# A helical minibinder against a NAC domain

The site on this NAC domain-containing protein from Byttnerioideae poses a problem of mixed chemistry. Leucines and aromatic rings form a hydrophobic patch, bordered by loops carrying hydroxyls, charges and exposed backbone. A binder has to cover the nonpolar surface while accommodating those polar groups. Every structure and outcome here is a model prediction, and experiments could find otherwise.

Target sequence: MEDNNAVAPLLVGLRFQPSDAMLLGYLFSKITGKSRLHLDQQVIKDFDLYGEKEPWEIWELYGGDNLRSGEDLYFFTQSKKKTQNSSKMNRLIGTGTWMITGPAEAITYSQLSAQPLGFKKRFRYKGEVAQQVSQWIMFEYSLDTNLVSKNDCNYVLCQLKKKDLKEEKG

Starting binder, 81 residues: EEEEEEEEEFLEFFQEDLHEEWYDQYKEFLGVDDDDPDLKPFLKDLIKKFLKEKAKDVKNPKDFFELRDELEEKVLKYLSQ

In silico complex, binder last:
Amino acid sequence: MEDNNAVAPLLVGLRFQPSDAMLLGYLFSKITGKSRLHLDQQVIKDFDLYGEKEPWEIWELYGGDNLRSGEDLYFFTQSKKKTQNSSKMNRLIGTGTWMITGPAEAITYSQLSAQPLGFKKRFRYKGEVAQQVSQWIMFEYSLDTNLVSKNDCNYVLCQLKKKDLKEEKG
Amino acid sequence: EEEEEEEEEFLEFFQEDLHEEWYDQYKEFLGVDDDDPDLKPFLKDLIKKFLKEKAKDVKNPKDFFELRDELEEKVLKYLSQ
């Protein structure tokens, strides 16, 4: 006999398009270990966005082609430190790299707040594989360092977006 | 005095700013149609009442995250009925 739980049908049919502030909230809950009913529990997976798999392999593995238009994949991961060298974070992925495409954007909870929740960085995949019909975009979300312990600063949330390389002459 | 009026005006603007953002976020997330006669007014009212009670308690980012978690639980509880 089926439950009369309206949440279950809505959750199955819902879009998962959280705002930047919501994503930082989910990351904060992940890091602090809060056990709560959250909309993200079935959608945000643990996976290494700086590991051996290429973006299109990750996309396929997690069912990205089954998403509705405007939806993306979301992952908790850990950024890779570069304490052994003078350059920034190690952003290798598969055989390529995540190339930053702009300055970090500070995310606040209100137009009136000076204190950020965290930061959003935008990356584009750059690799040697020429057979790409799509561009791979990744947004990396990190909490403001004042909100987490030093041991937790490397936890991030990554949003993986597939963008078609269609000619946009309009 | 004028200082008290400015603080109340600021709090009202802060409540409105959060209400608009959170309504838009949950409307899109829950798939609420613009002309849904029940869910739309319920969601607007729930968020408005919640923020009227709680927004003054938000002093820093950690308070904001706790507030967001509390609202999300209320939304999920309603939807699970």

Helices 1 and 3 of the binder face the target. Each round applies its replacements to the running best, initially the starting binder, and is compared with it.

## The hydrophobic patch and its surroundings

Round 1 tries Phe65Tyr + Leu76Phe, and the modelled interaction gets much weaker. In helix 3, Phe65 lies against target Leu24, Gly25, Phe28, Leu117 and Leu143, while Leu76 covers target Leu37, His38 and Leu39. The variant has no reliable placement. A buried hydroxyl at 65 or extra bulk at 76 could be responsible.

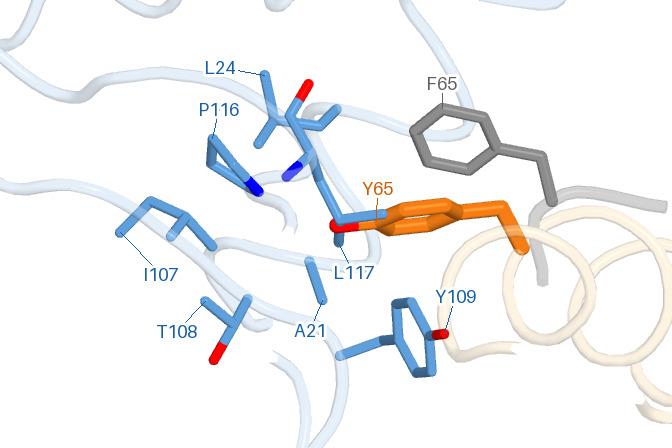
Phe65Tyr overlaid near target Ala21, Leu24, Tyr109 and Leu117, with the old side chain gray, the new one orange and target residues blue. The close-ups each come from a single predicted structure, whose polar contacts are dashed; the text follows the consensus of the predictions, so the two can differ.

In round 2, Tyr26Ala + Gln81Met scores far below the running best. Binder Tyr26, in helix 1, rests on target Leu39, whereas terminal Gln81 has no lasting contact. The variant cannot be placed with confidence. Losing the ring is the likelier cause, though it is not tested alone.

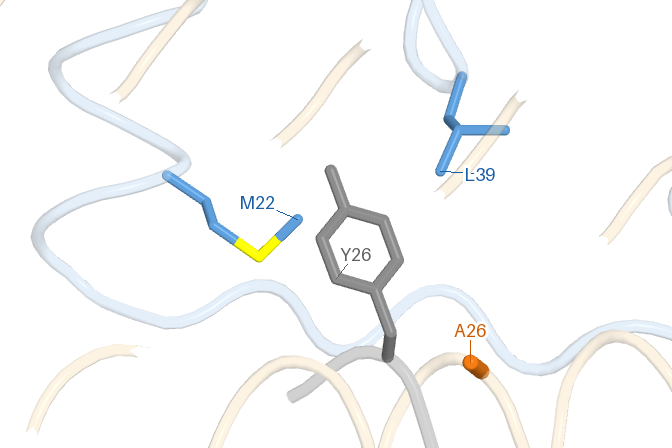
Tyr26Ala overlaid beside target Met22 and Leu39.

Round 3 brings Asp17Glu + Glu21Met, which is predicted to be helpful and becomes the running best. Both lie in helix 1. Asp17 has no steady partner, but Glu17, one carbon longer, hydrogen bonds to target Ser110 and the backbone of Gln111. Glu21 only grazes target Ser19, while Met21 leans on target Met22. Either gain may outweigh the contacts lost by binder Tyr26 and Asp69.

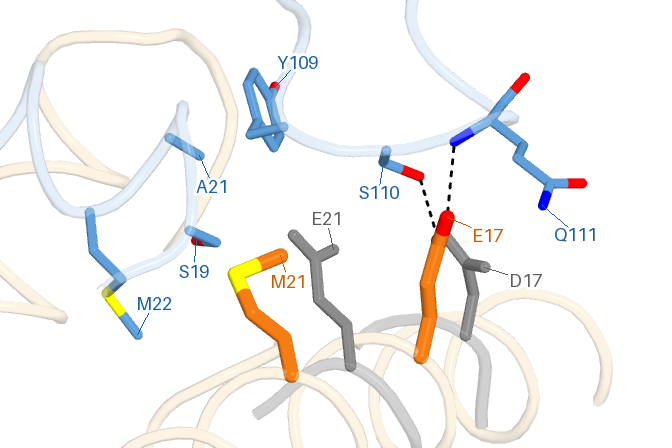
Asp17Glu + Glu21Met with target Ser19, Met22, Ser110 and Gln111.

With Phe64Met + Glu72Gln in round 4, the modelled interaction gets far weaker. In helix 3, Phe64 sits against target Ala21, Tyr109 and Leu117, and Glu72 hydrogen bonds to target Tyr26 near Asp40. No dependable pose emerges. Glutamine should ease the repulsion from Asp40, so losing the flat ring, or a charged hydrogen bond acceptor, presumably costs more.

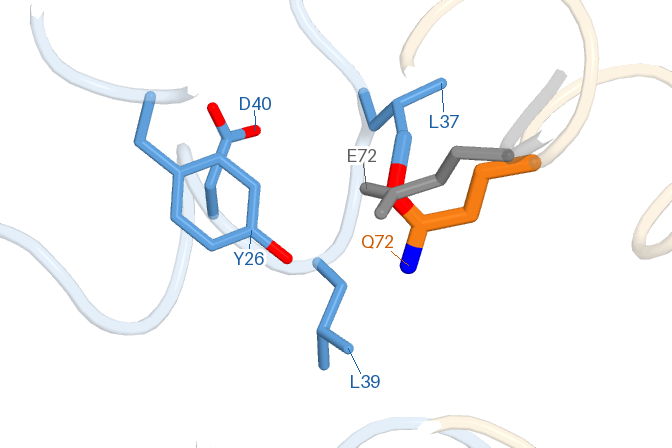
Glu72Gln among target Tyr26, Leu37, Leu39 and Asp40.

Round 5, Lys59Pro + Phe65Ala, is predicted to be very harmful. Lys59, in the loop before helix 3, just brushes target Tyr109 and Gln115. The variant's position is uncertain, but alanine would leave the Phe65 pocket largely empty, and proline may also constrain the loop.

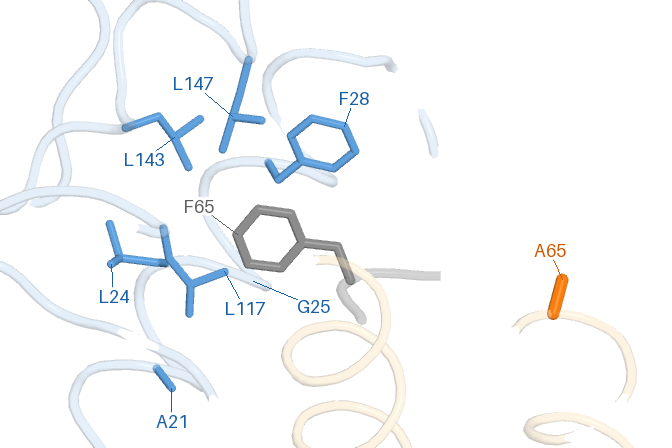
Phe65Ala overlaid among target Leu24, Gly25, Phe28, Leu117 and Leu143.

## Around target Leu14 and Arg15

Phe29Met + Phe42Trp, in round 6, scores above the running best and replaces it. Like Phe29, Met29 in helix 1 touches target Arg15, Phe16 and Leu39 and makes a backbone hydrogen bond with Arg15. Position 42, in helix 2, has no steady target contact with either ring. Binder Glu66 regains the salt bridge to target Lys34 that it has in the starting design, but contacts at the replaced positions do not explain the gain.

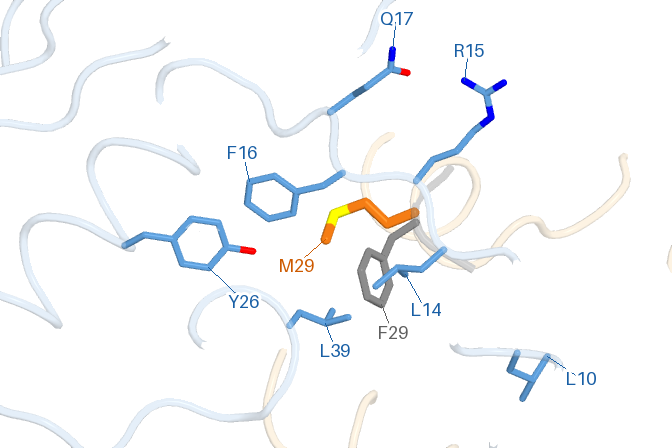
Phe29Met beside target Leu14, Arg15, Phe16 and Leu39.

Round 7 tests Leu79Ile alone, and the modelled interaction is essentially unchanged. Near the end of helix 3, leucine skims target Leu10 and isoleucine settles against Leu14. This peripheral spot seems to accept either shape, and Leu79 stays.

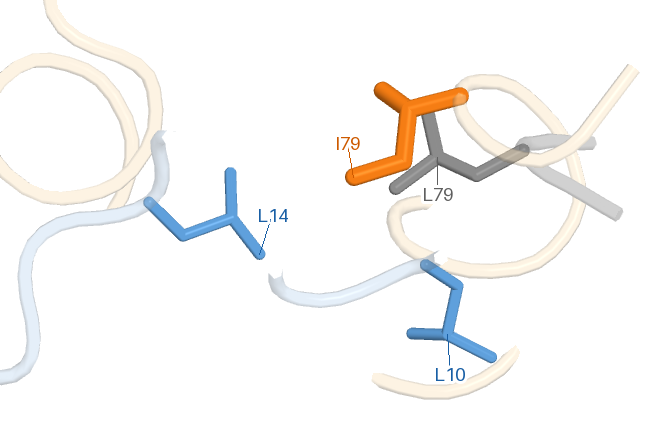
Leu79Ile near target Leu10 and Leu14.

## The polar side of the interface

Round 8 makes the single replacement Arg68Gln. The modelled interaction gets stronger, and Gln68 is carried forward. Arginine in helix 3 lies across target Met22, Gly25 and Tyr26. Glutamine keeps the Met22 contact and adds a hydrogen bond to the backbone of target Ala21, while binder Asp69 and Glu72 gain contacts with target His38. A shorter, neutral side chain that can hydrogen bond probably fits this space better.

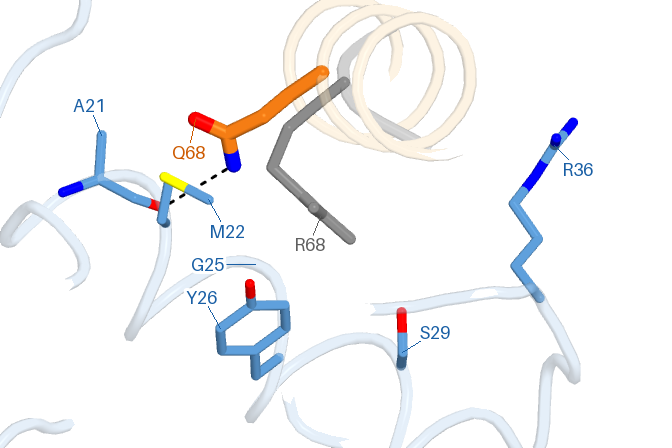
Arg68Gln with target Ala21, Met22, Gly25 and Tyr26.

In round 9, Phe13Gln + Glu66Lys is predicted to be harmless but brings no gain, so the running best stands. Phe13 in helix 1 scarcely reaches target Gln111, and Gln13 has no steady contact. Lys66 gives up the salt bridge to target Lys34, and binder Asp69 and Glu72 lose contacts with His38. These interactions appear dispensable.

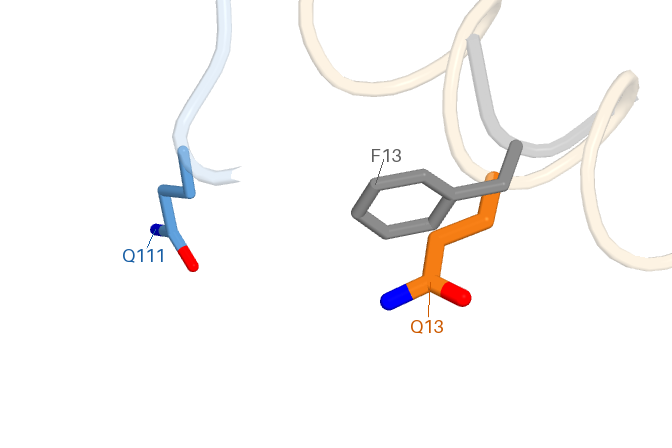
Phe13Gln near target Gln111.

Asp69Ala, round 10, scores level with the running best and is not kept. Aspartate in helix 3 hydrogen bonds to target Ser29 and His38 and touches Arg36, and alanine retains only the Arg36 contact. Those bonds may do little more than repay the cost of taking a carboxylate out of water.

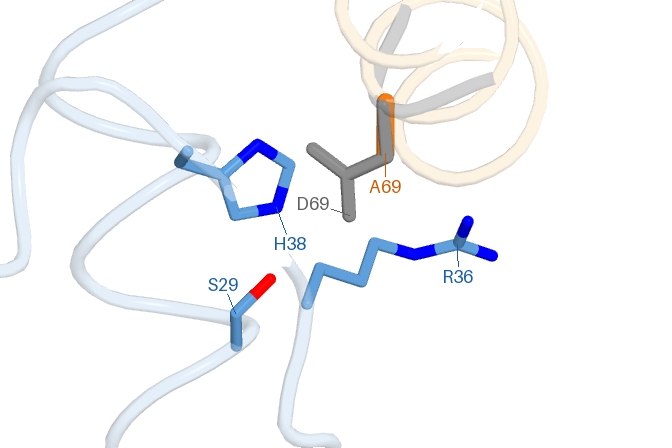
Asp69Ala with target Ser29, Arg36 and His38.

Round 11 combines Asp69Asn + Leu76Val, with little change in the modelled interaction, and the running best stays. Asn69 holds on to target Ser29 and Arg36 but lets go of His38. The smaller Val76 reaches only Leu39 of leucine's target partners. Position 69 again looks permissive, and some shrinkage at 76 seems tolerable.

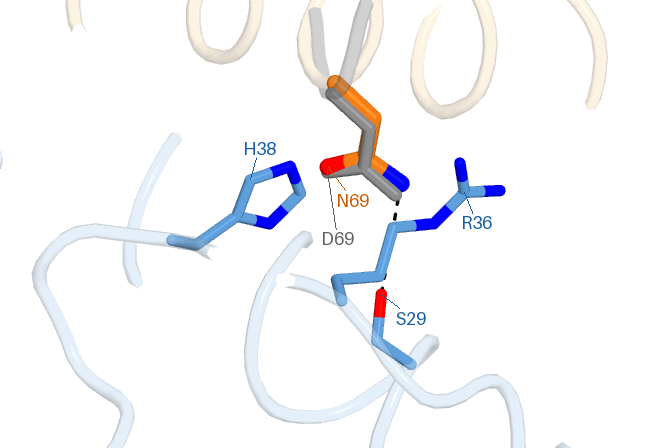
Asp69Asn beside target Ser29, Arg36 and His38.

Round 12, Glu17Pro + Leu18Asn, scores far below the running best. Pro17 loses the hydrogen bonds to target Ser110 and Gln111, and Asn18 loses leucine's faint contact with Tyr109. Binder Phe14 and Gln25 also drop contacts. Proline lacks the backbone hydrogen that a helix needs, so it may distort helix 1 as well.

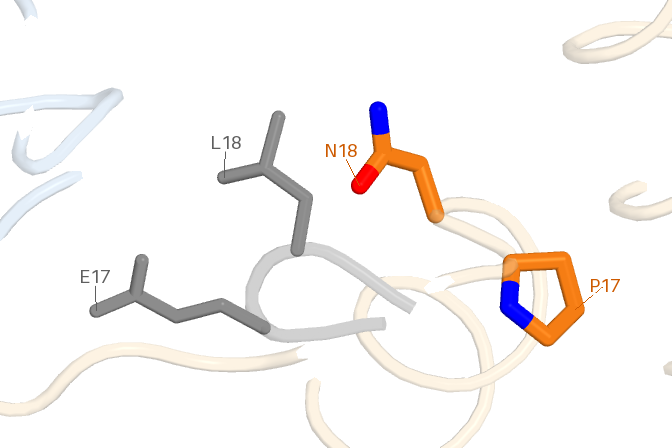
Glu17Pro + Leu18Asn, with the old binder overlaid on the new pose.

## Along the face of helix 3

For round 13, Gln68Ile + Leu76Ile makes the modelled interaction much weaker. Ile68 loses both the hydrogen bond to target Ala21 and the contact with Met22, whereas Ile76 keeps leucine's partners at target Leu37, His38 and Leu39. Suspicion falls on position 68, where isoleucine offers no polar group, although the two are not separated.

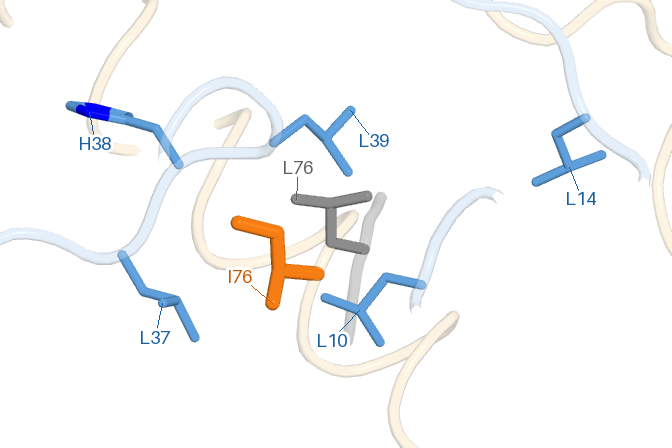
Leu76Ile against target Leu37, His38 and Leu39.

Glu17Gln + Glu72Arg, in round 14, is predicted to be harmful. Gln17 still bonds to target Ser110, but no longer to the Gln111 backbone. Arg72 keeps the bond to target Tyr26 and forms a salt bridge with Asp40, yet loses the His38 contact and the bond to the Leu39 backbone. Carboxylates may serve these backbone groups better, and the new salt bridge does not rescue the pair.

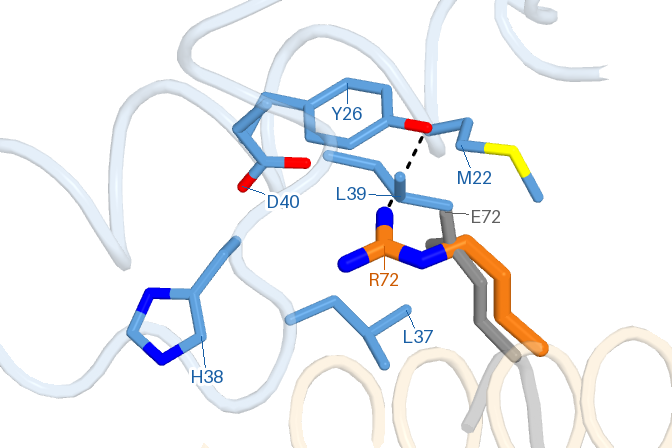
Glu72Arg with target Tyr26, His38, Leu39 and Asp40.

In round 15, Phe64Leu + Leu79Gln scores well below the running best, a large drop. Leu64 touches target Tyr109 but no longer Ala21 or Leu117, and binder Phe14 and Pro61 slip off Tyr109. Gln79 rests on target Leu14, which leucine only grazes here. Together with round 4, this suggests that position 64 needs the breadth of a ring.

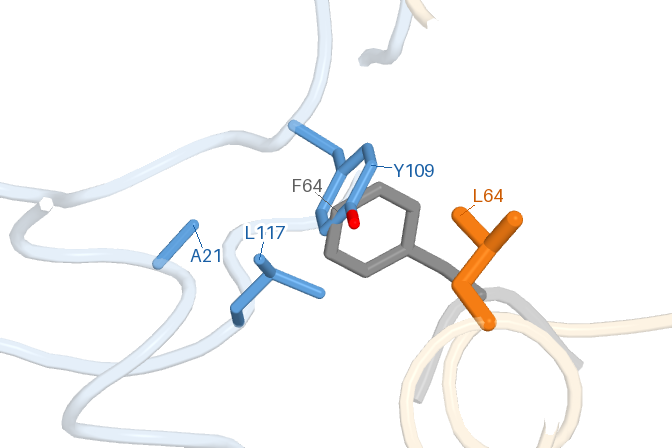
Phe64Leu with target Ala21, Tyr109 and Leu117.

Round 16 tries Phe14Tyr + Phe65Trp, and the modelled interaction gets far weaker. Binder Phe14, in helix 1, lies on target Tyr109 and Ser110, and Phe65 occupies the hydrophobic pocket. No trustworthy pose is found. Tryptophan may be too large for the pocket, though the new hydroxyl at 14 could contribute.

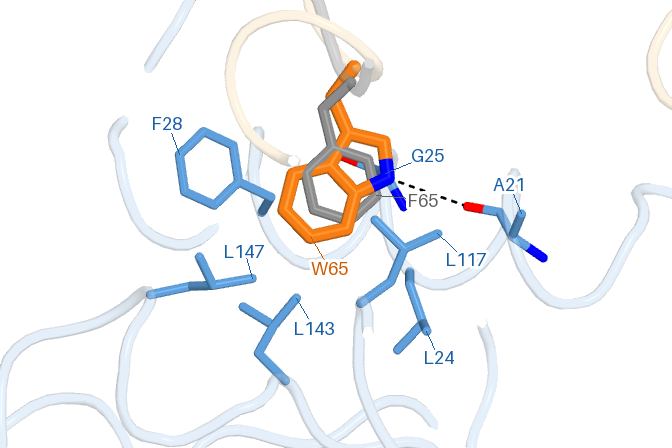
Phe65Trp among target Leu24, Gly25, Phe28, Leu117 and Leu143.

## The whole interface

The best design comes from round 8 and carries Asp17Glu + Glu21Met + Phe29Met + Phe42Trp + Arg68Gln. It scores far above the start, with a confidently predicted interface.

Final sequence: EEEEEEEEEFLEFFQEELHEMWYDQYKEMLGVDDDDPDLKPWLKDLIKKFLKEKAKDVKNPKDFFELQDELEEKVLKYLSQ

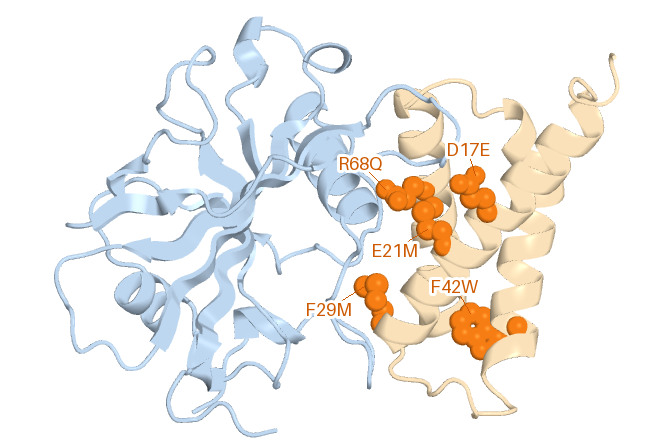
The final complex, with the target pale blue, the binder pale orange and side chains that differ from the start as orange spheres.

The predictions favor a hydrophobic core of binder Pro61, Phe64 and Phe65 around target Tyr109, Leu117 and Phe28, flanked by Phe14 on Tyr109 and by Met29 and Leu76 on Leu39. Phenylalanine looks best at 64 and 65: every variant changing either ring fares much worse, although each carries a second replacement.

Around that core, the predictions favor polar side chains that reach the target's backbone: binder Glu17 to Gln111, Glu72 to Leu39 and Gln68 to Ala21, the only gain traced to a single replacement. Binder positions 13, 66, 69 and 79 look more forgiving. They argue, always from paired replacements, against proline at 17, isoleucine at 68, arginine at 72 and trimming binder Tyr26 to alanine.